Researcher: Which surface of the target does this antibody Fv cover?

Modeller: A patch made mostly of loops, with a little strand and helix, on a HIRAN domain-containing protein from Flavobacteriaceae. All structures and binding effects described here are computed predictions, not laboratory measurements.

Researcher: The target sequence is: MQRDYFLRFNIAGFSYYEGAIAFKKLQIGKKLNLKPEPKNVHDKHAVEIYFKTLKLGYIPRQDSRKIALLLKYGFDKFQARIQCINPEAHPEAQIEVILYLVEKKAV

The starting Fv is: VH: EVQLVQSGAEVKKPGSSVKVSCKASGYTFTRYSDHWVRQAPGQGLEWIGEIILNDLKTKYNQKFKDRATLTVDKSTSTAYMELSSLRSEDTAVYYCARLEVIPGSPITIVWGQGTLVTVSS VL: DIQMTQSPSSVSASVGDRVTITCKASQSIRDFLAWYQQKPGKSPKLLIYKANNLQSGVPSRFSDSGSGTDFTLTISSLQPEDFATYFCQQLTLYPLTFGGGTKVEIK

Co-folded model of the target and the binder:
């Protein structure tokens, strides 16, 4: 009741950043932090994904513009969590994130 | 922008080995992975394997049963595919393809020009 | 191994026609599918990666649809330069298998 499904995606670039270091600590339901990267030279709507201090990658470009714009204008109702972990898949298909809309401000 | 340049055509005898090179120009070799794919004359595409450039881990198509070896020389930005115990059915164009995951950009796949390997008695 | 069944194997069409190519995966690959164009004597060129991510420089007449197991590539108005063979590839599970290809012939 406190959260509604909004969007689902796989982390882009998972093995390029700190995903391998983080992998043993990742569990379904764990919280992820979103960090807009407006000075990204490739995409000003890029949004980084972190587990604690470990960078896991990015929201895929097809989904990131809307999320980045909402965050830019103060929207604070997103909650990102690990939905699926597929260790046998290609790294781009290993970690699925679910993005909820929550009744209360997300951290 | 990245260009992938492969080594030249080779003619080989059955039972020998071939090592195809794939050099990336003007760019660091650590962006994600290189794939190797082959195409027999008039046929479709067949995935050989992948090497992850960050940690050099490899995955191979089981069809090649330890005959294929993928390596990278980071100092020269060059990937290699070695195929041993060659047979006539290994005659094909061999491609390298780089999967790039640039932060905030669409994923891209850049292909080399291909290397014809002919295996004949 | 995931088998990718591509159909039709060939199609003859006129300039301006709508062309549809299908790929069926033997098990779910979610949306991890790439479409390539290959002209005679040339290496493949990526058109679309992971549904609706049209690559830079690829005309907007190219689009795809599908998820799970059934995927289509559509050329909305065929142009002379679209004469080529088209391949799909699943990128979810190793080995990263290709479809058998569809040759598009301009009448």
């Amino acid at each position: 009741m406190q959260r509604d499904y909004f969007l689902r995606f796989n982390i882009a670039g998972f093995s390029y950043y700190e995903g391998a270091i983080a992998f043993k600590k990742l569990q379904i339901g764990k919280k992820l932090n979103l960090k807009p990267e407006p000075k990204n030279v490739h995409d000003k709507h890029a949004v980084e994904i972190y587990f604690k201090t470990l960078k896991l990658g990015y929201i895929p470009r097809q989904d990131s513009r809307k999320i980045a714009l909402l965050l830019k204008y103060g929207f604070d109702k997103f909650q990102a969590r690990i939905q699926c972990i597929n260790p046998e898949a290609h790294p781009e298909a290993q970690i699925e994130v679910i993005l909820y809309l929550v009744e209360k401000k997300a951290v | 922008e990245v260009q992938l340049v492969q080594s030249g055509a080779e003619v080989k005898k059955p039972g020998s080995s071939v090592k195809v090179s794939c050099k990336a120009s003007g760019y660091t070799f650590t962006r994600y992975s290189d794939h190797w794919v082959r195409q027999a004359p008039g046929q479709g595409l067949e995935w050989i394997g992948e090497i992850i450039l960050n940690d050099l881990k490899t995955k191979y198509n089981q069809k090649f049963k330890d005959r294929a070896t993928l390596t990278v020389d980071k100092s020269t930005s060059t990937a290699y595919m070695e195929l041993s115990s060659l047979r006539s059915e290994d005659t094909a164009v061999y491609y390298c393809a780089r999967l790039e995951v640039i932060p905030g950009s669409p994923i891209t796949i850049v292909w080399g020009q291909g290397t014809l390997v002919t295996v004949s008695s | 191994d995931i088998q990718m069944t591509q159909s039709p194997s060939s199609v003859s069409a006129s300039v301006g026609d709508r062309v549809t190519i299908t790929c069926k995966a033997s098990q779910s690959i979610r949306d991890f599918l790439a479409w390539y164009q290959q002209k005679p004597g040339k290496s493949p060129k990526l058109l679309i990666y992971k549904a609706n991510n049209l690559q830079s420089g690829v005309p907007s007449r190219f689009s795809d649809s599908g998820s799970g197991t059934d995927f289509t590539l559509t050329i909305s108005s065929l142009q002379p330069e679209d004469f080529a063979t088209y391949f799909c590839q699943q990128l979810t599970l190793y080995p990263l298998t290709f479809g058998g290809g569809t040759k598009v012939e301009i009448k």

Numbering is sequential along each chain. Binder residues carry VH or VL, and the rest belong to the target. In the first round, is complex formation favoured or disfavoured by VH Arg31Lys with VH Ile102Leu?

Modeller: Favoured, in the prediction, and both enter the running best. In CDR-H1, VH Arg31 only grazes target Tyr16, whereas lysine hydrogen-bonds to its backbone and lies against Tyr16 and Tyr17. VH Leu102 gives up target His42, which VH Pro103 takes over while losing a backbone hydrogen bond to Asn40. Lysine's flexible chain may suit the tyrosines, but neither substitution is isolated.

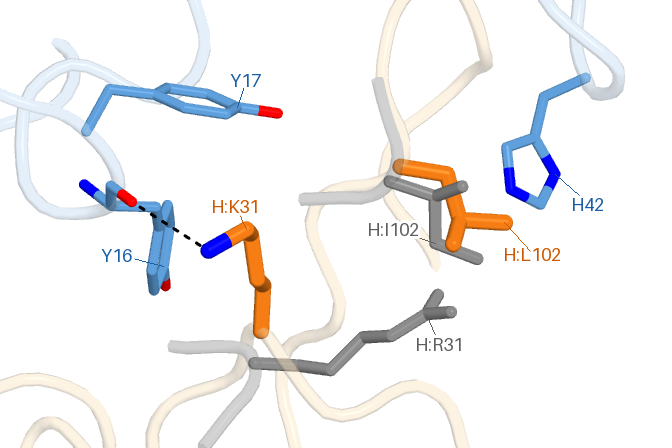
VH Arg31Lys and VH Ile102Leu, old side chains gray and new ones orange, with target Tyr16, Tyr17 and His42 in blue. Only one of the repeated predictions is pictured each time, with dashes for its possible hydrogen bonds; the description keeps to bonds found in a majority of the models.

Researcher: I only have budget for variants that improve binding. Does VH Ser105Gly with VH Pro106Gly qualify?

Modeller: It qualifies; predicted binding goes up, and both are kept. The serine's hydrogen bond and the proline's packing with target Arg61 give way to light contacts, while VL Asn53 settles against Gln62. Two glycines may let CDR-H3 follow the surface more easily.

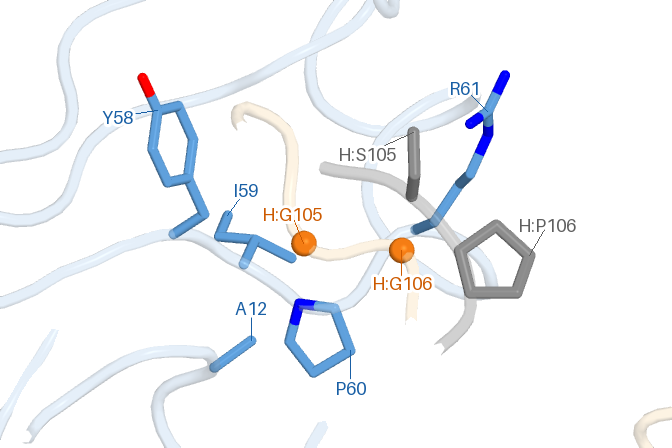
VH Ser105Gly and VH Pro106Gly near target Tyr58 and Arg61, with the old binder overlaid on the new pose.

Researcher: Is binding lost with VH Gly104Leu and VL Phe32Val?

Modeller: Yes, predicted binding declines sharply. VH Gly104 sits close to target Asn40, Asp43 and Tyr58 through Arg61, and VL Phe32 rests on Asn10, Glu92 and Ala93. The variant cannot be placed reliably, so crowding by leucine and lost aromatic packing are only inferences.

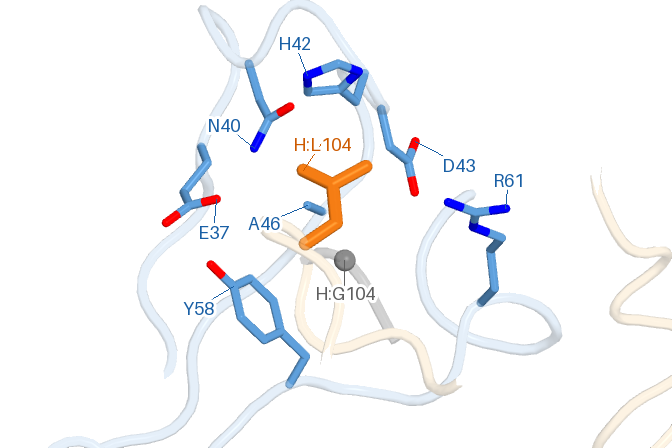
VH Gly104Leu near target Asn40, Asp43, Tyr58 and Arg61.

Researcher: Do VH Glu50Thr and VL Asn53Gln favour or disfavour the complex?

Modeller: They strongly disfavour it in the model. The shorter threonine loses glutamate's hydrogen bond to target His90. Glutamine keeps the hydrogen bond to Gln62 but not the packing, and the bonds around Tyr16 rearrange. Losing the polar partner for His90 is one plausible cause.

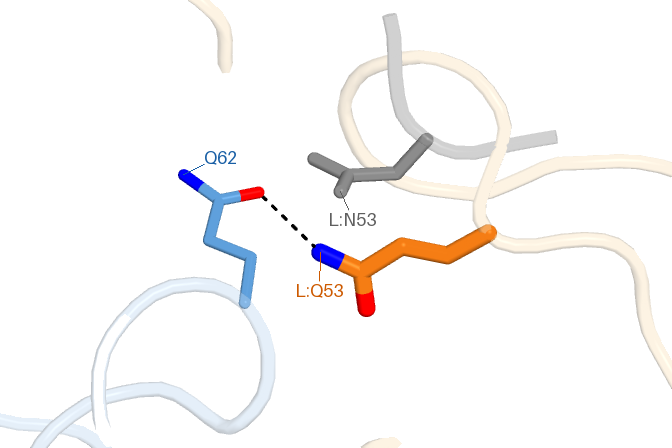
VL Asn53Gln beside target Gln62.

Researcher: Does VH Phe29Asn with VL Tyr94Gln qualify for my budget?

Modeller: It doesn't; predicted binding falls steeply. VH Phe29 lies against target His42, and VL Tyr94 against His90 and Pro91. No dependable arrangement emerges with the amides, which probably cannot replace those broad ring surfaces.

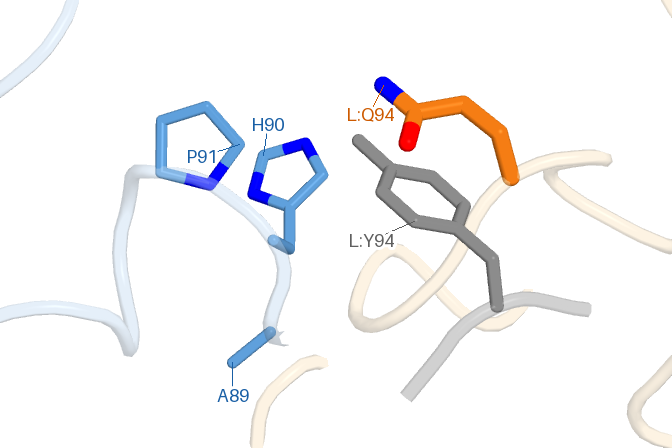
VL Tyr94Gln beside target Ala89, His90 and Pro91.

Researcher: Do we lose binding with VH Phe29Arg and VH Val101Tyr?

Modeller: No, it is predicted to be roughly preserved, and the running best stands. Arginine only brushes target His42, where phenylalanine packs. Tyrosine keeps valine's contact with Tyr16 and trades Gly13 for Glu92. Both positions may be tolerant, or the effects may cancel.

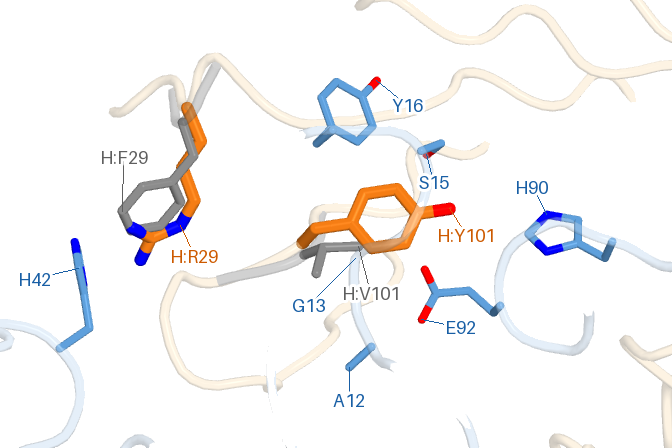
VH Phe29Arg and VH Val101Tyr with target Gly13, Tyr16, His42 and Glu92.

Researcher: Is complex formation favoured or disfavoured by VL Phe32Val with VL Leu91Ile?

Modeller: Disfavoured, by the prediction. Valine hardly reaches target Asn10, Glu92 and Ala93, which the phenyl ring covers. Isoleucine sits more firmly on His90 than leucine, and neighbouring binder residues gain contacts, but apparently too little to offset the missing ring.

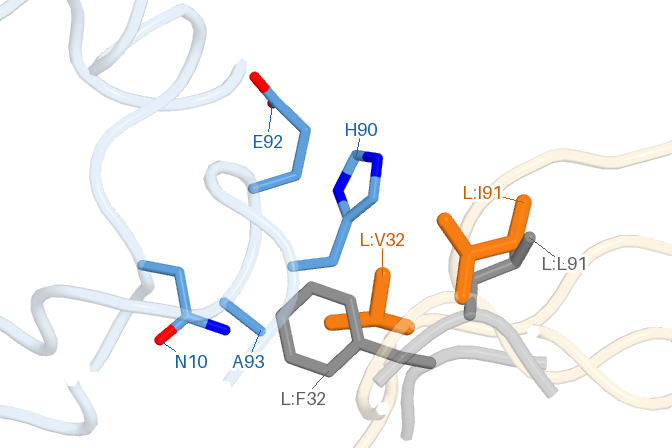
VL Phe32Val and VL Leu91Ile with target Asn10, His90, Glu92 and Ala93.

Researcher: Would VH Phe29Gln with VH Gly104Arg earn a place in my budget?

Modeller: It wouldn't; modelled binding goes down. Glutamine gives up target His42. Arginine presses against Asp43 and Arg61, which glycine merely skirts, and its positive charge may be repelled by Arg61. VH Lys31 also loses its packing with Tyr16 and Tyr17.

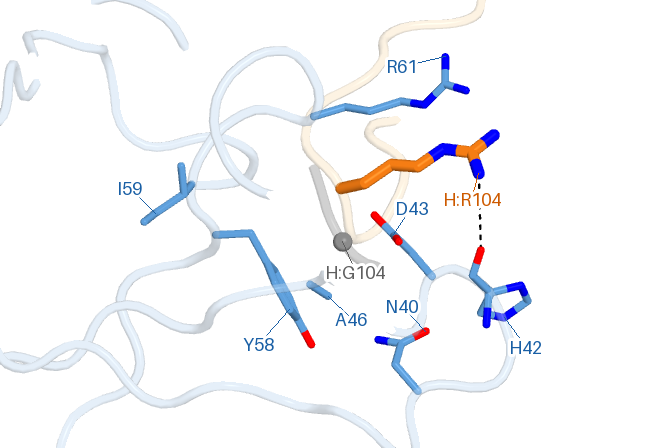
VH Gly104Arg near target Asp43 and Arg61.

Researcher: Is binding lost with VH Ser33Val and VH Asn54Ser?

Modeller: Yes, a large decline is predicted. Valine packs against target Tyr16, but the backbone hydrogen bonds from VH positions 32 and 33 to that residue disappear. VH Asn54 bonds to the Ser15 backbone and leans on Tyr16, while the shorter serine scarcely reaches either. Although VH Lys31 gains a hydrogen bond, this polar network seems hard to replace.

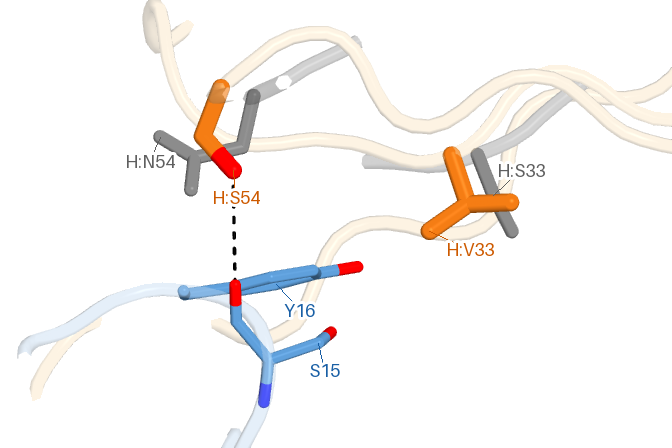
VH Ser33Val and VH Asn54Ser beside target Ser15 and Tyr16.

Researcher: Do VH Ser33Tyr and VH Glu50Lys favour or disfavour complex formation?

Modeller: They are predicted to disfavour it heavily. The original residues hydrogen-bond to target Tyr16 and His90, respectively. Added bulk and a reversed charge could disturb both sites, but there is no trustworthy pose to show it.

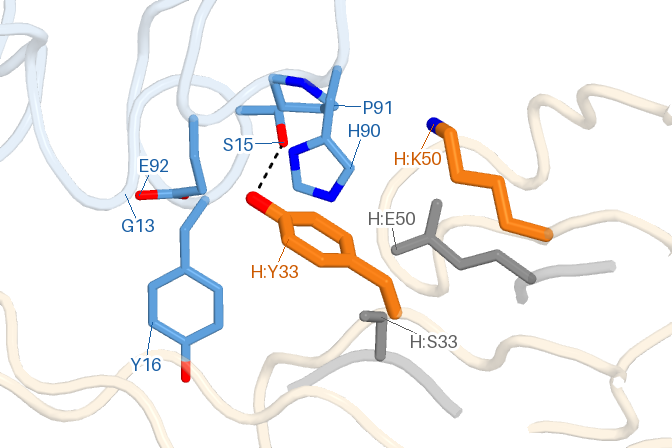
VH Ser33Tyr and VH Glu50Lys near target Tyr16 and His90.

Researcher: Does VH Tyr32Phe with VL Tyr94Leu qualify as an improvement?

Modeller: It doesn't; expected binding drops a long way. VH Tyr32 bonds to target Tyr16 through its backbone, which phenylalanine could also do in principle. That casts suspicion on removing the VL Tyr94 ring from His90 and Pro91, though the variant's placement is too uncertain to tell.

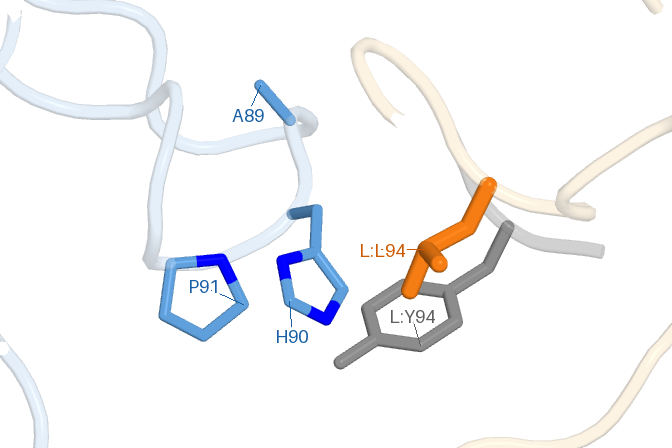
VL Tyr94Leu beside target Ala89, His90 and Pro91.

Researcher: Is any binding lost with VH Gly105Tyr and VH Gly106Gln?

Modeller: Yes, computed binding declines. Where the glycines touch lightly, tyrosine packs against target Ala12, Gly13 and Tyr58 and hydrogen-bonds to Glu92 and the Gly13 backbone, while glutamine rests on Arg61. However, VH Phe29 and VH Lys31 lose their packing. Local gains in CDR-H3 seem to come at the expense of CDR-H1.

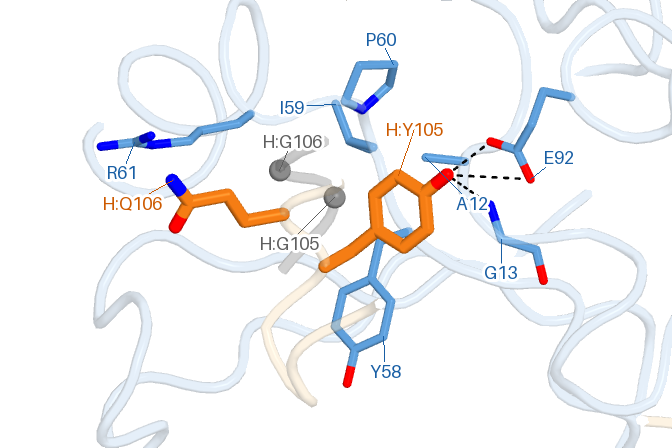
VH Gly105Tyr and VH Gly106Gln with target Gly13, Tyr58, Arg61 and Glu92.

Researcher: Is the complex favoured or disfavoured by VH Ile52Met with VL Tyr94His?

Modeller: Strongly disfavoured in the model. VH Ile52 normally meets target Tyr16, and VL Tyr94 meets His90 and Pro91. As in the earlier rounds replacing that tyrosine, no reliable pose results. The pattern suggests it matters, although each case includes another substitution.

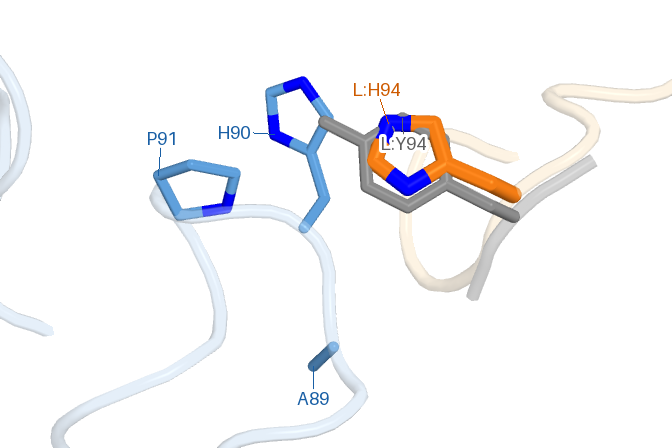
VL Tyr94His beside target Ala89, His90 and Pro91.

Researcher: Should my budget cover VH Gly104Met with VL Tyr49Lys?

Modeller: No; predicted binding goes down. Methionine packs against target Asn40, Ala46 and Tyr58, but the binder shifts and CDR-H1 loses contacts with His42, Tyr16 and Tyr17. The framework lysine drops tyrosine's faint contact with Glu92. A side chain at VH position 104 may fit only by displacing the Fv.

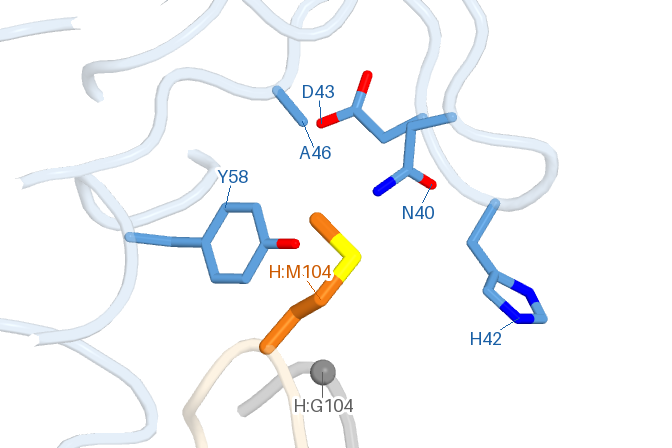
VH Gly104Met near target Asn40, Ala46 and Tyr58, with the old binder overlaid on the new pose.

Researcher: Is binding lost with VH Ile52Phe?

Modeller: No, a gain is predicted, and this becomes the running best. This CDR-H2 residue switches from target Tyr16 to Pro91, while VL Tyr94 releases Pro91 and VL Leu96 releases His90. As the only substitution, it earns the credit, perhaps because aromatic faces sit well against proline rings.

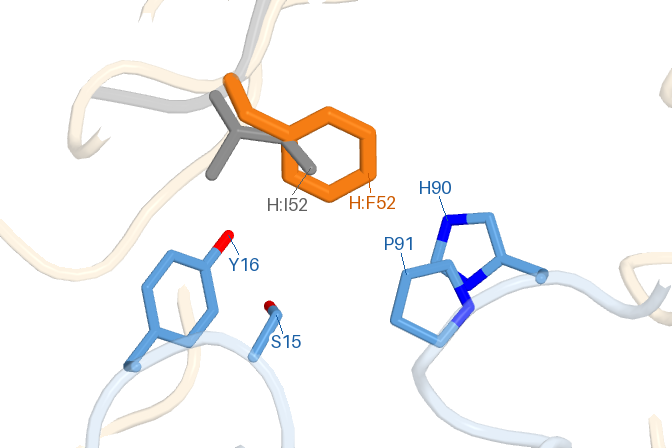
VH Ile52Phe with target Tyr16, His90 and Pro91.

Researcher: Do VH Phe52Ile and VL Leu93Gly favour or disfavour the complex?

Modeller: They disfavour it in the prediction. Isoleucine returns from target Pro91 to Tyr16, and glycine loses leucine's contact with Ala89. VL Tyr94 and VL Leu96 recover their packing, which apparently does not make up for the phenylalanine.

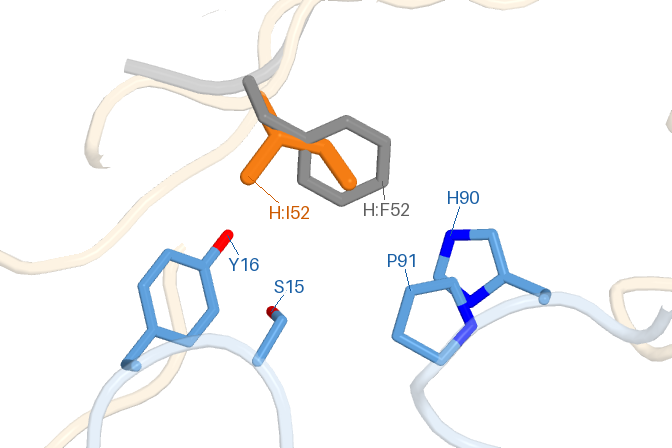
VH Phe52Ile with target Tyr16, His90 and Pro91.

Researcher: Does VH Phe52Ile with VL Thr92Ser qualify for my budget?

Modeller: It doesn't; modelled binding falls sharply. Isoleucine again trades target Pro91 for Tyr16, while serine keeps the backbone-to-backbone hydrogen bond with His90. VH Gly105 loses its backbone bond to Arg61 and VL Leu93 leaves Ala89, though VL Arg30 gains a salt bridge with Glu96. The drop exceeds what the reversal alone suggests, so threonine's branch may help shape CDR-L3.

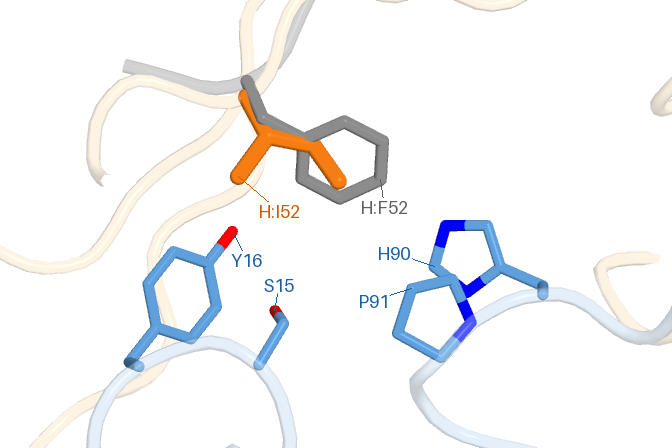
VH Phe52Ile near target Ser15, Tyr16 and Pro91.

Researcher: Is binding lost with VL Leu93Gly alone?

Modeller: No, predicted binding is about the same, and the running best is unchanged. Packing against target Ala89 disappears, while VL Arg30 exchanges its bond to the Ala93 backbone for one to Asn10 and a salt bridge with Glu96. This points to VH Phe52Ile as the cost when those two substitutions are paired.

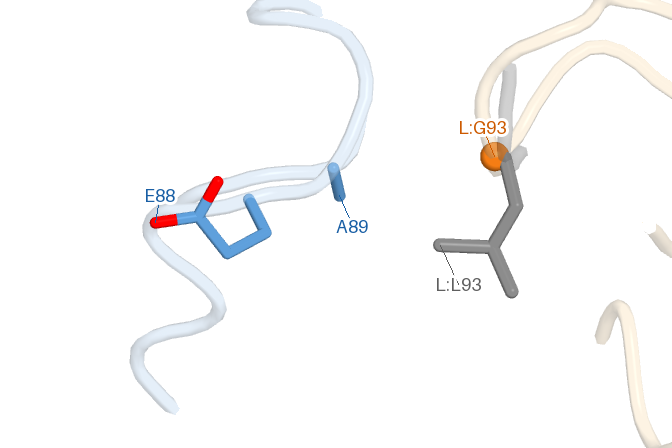
VL Leu93Gly beside target Glu88 and Ala89.

Researcher: Which design ranks highest overall?

Modeller: The one carrying VH Arg31Lys, VH Ile52Phe, VH Ile102Leu, VH Ser105Gly and VH Pro106Gly. It has a confidently modelled interface and is predicted to bind far better than the start.

Its sequence is: VH: EVQLVQSGAEVKKPGSSVKVSCKASGYTFTKYSDHWVRQAPGQGLEWIGEIFLNDLKTKYNQKFKDRATLTVDKSTSTAYMELSSLRSEDTAVYYCARLEVLPGGGITIVWGQGTLVTVSS VL: DIQMTQSPSSVSASVGDRVTITCKASQSIRDFLAWYQQKPGKSPKLLIYKANNLQSGVPSRFSDSGSGTDFTLTISSLQPEDFATYFCQQLTLYPLTFGGGTKVEIK

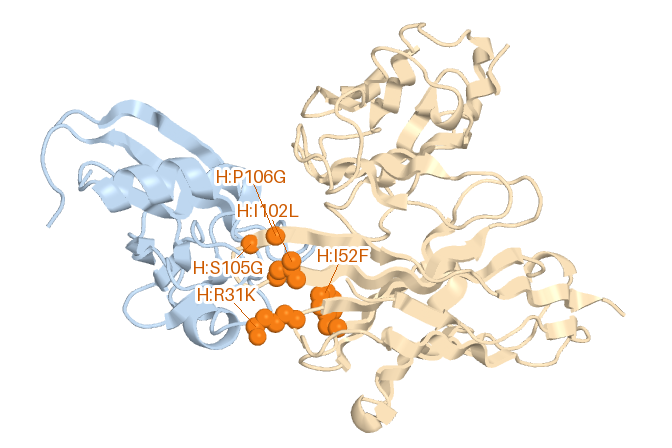
The whole final complex, with the target pale blue, the binder pale orange and side chains that differ from the start as orange spheres.

Researcher: What does this target want from a binder?

Modeller: The predictions favour holding two target loops at once. From Ser15 to Tyr17, they favour lysine packing at VH position 31, backbone hydrogen bonds from VH Tyr32 and a small VH Ser33, and the amide of VH Asn54. From His90 to Ala93, they favour aromatic rings at VH Phe52, VL Phe32 and VL Tyr94, with hydrogen bonds from VH Glu50 and the VL Thr92 backbone. Near target Tyr58 and Arg61, they favour glycines at VH positions 104 to 106, with VL Asn53 meeting Gln62.

VL Leu93 appears tolerant, as VH Phe29 and VH Val101 may be. The predictions argue against bulk in the glycine stretch, positive charge beside target Arg61, smaller replacements for the three key rings, and shorter polar partners for Ser15 and His90. Most of this rests on paired substitutions, so the preference for VH Phe52 over isoleucine is the most directly supported.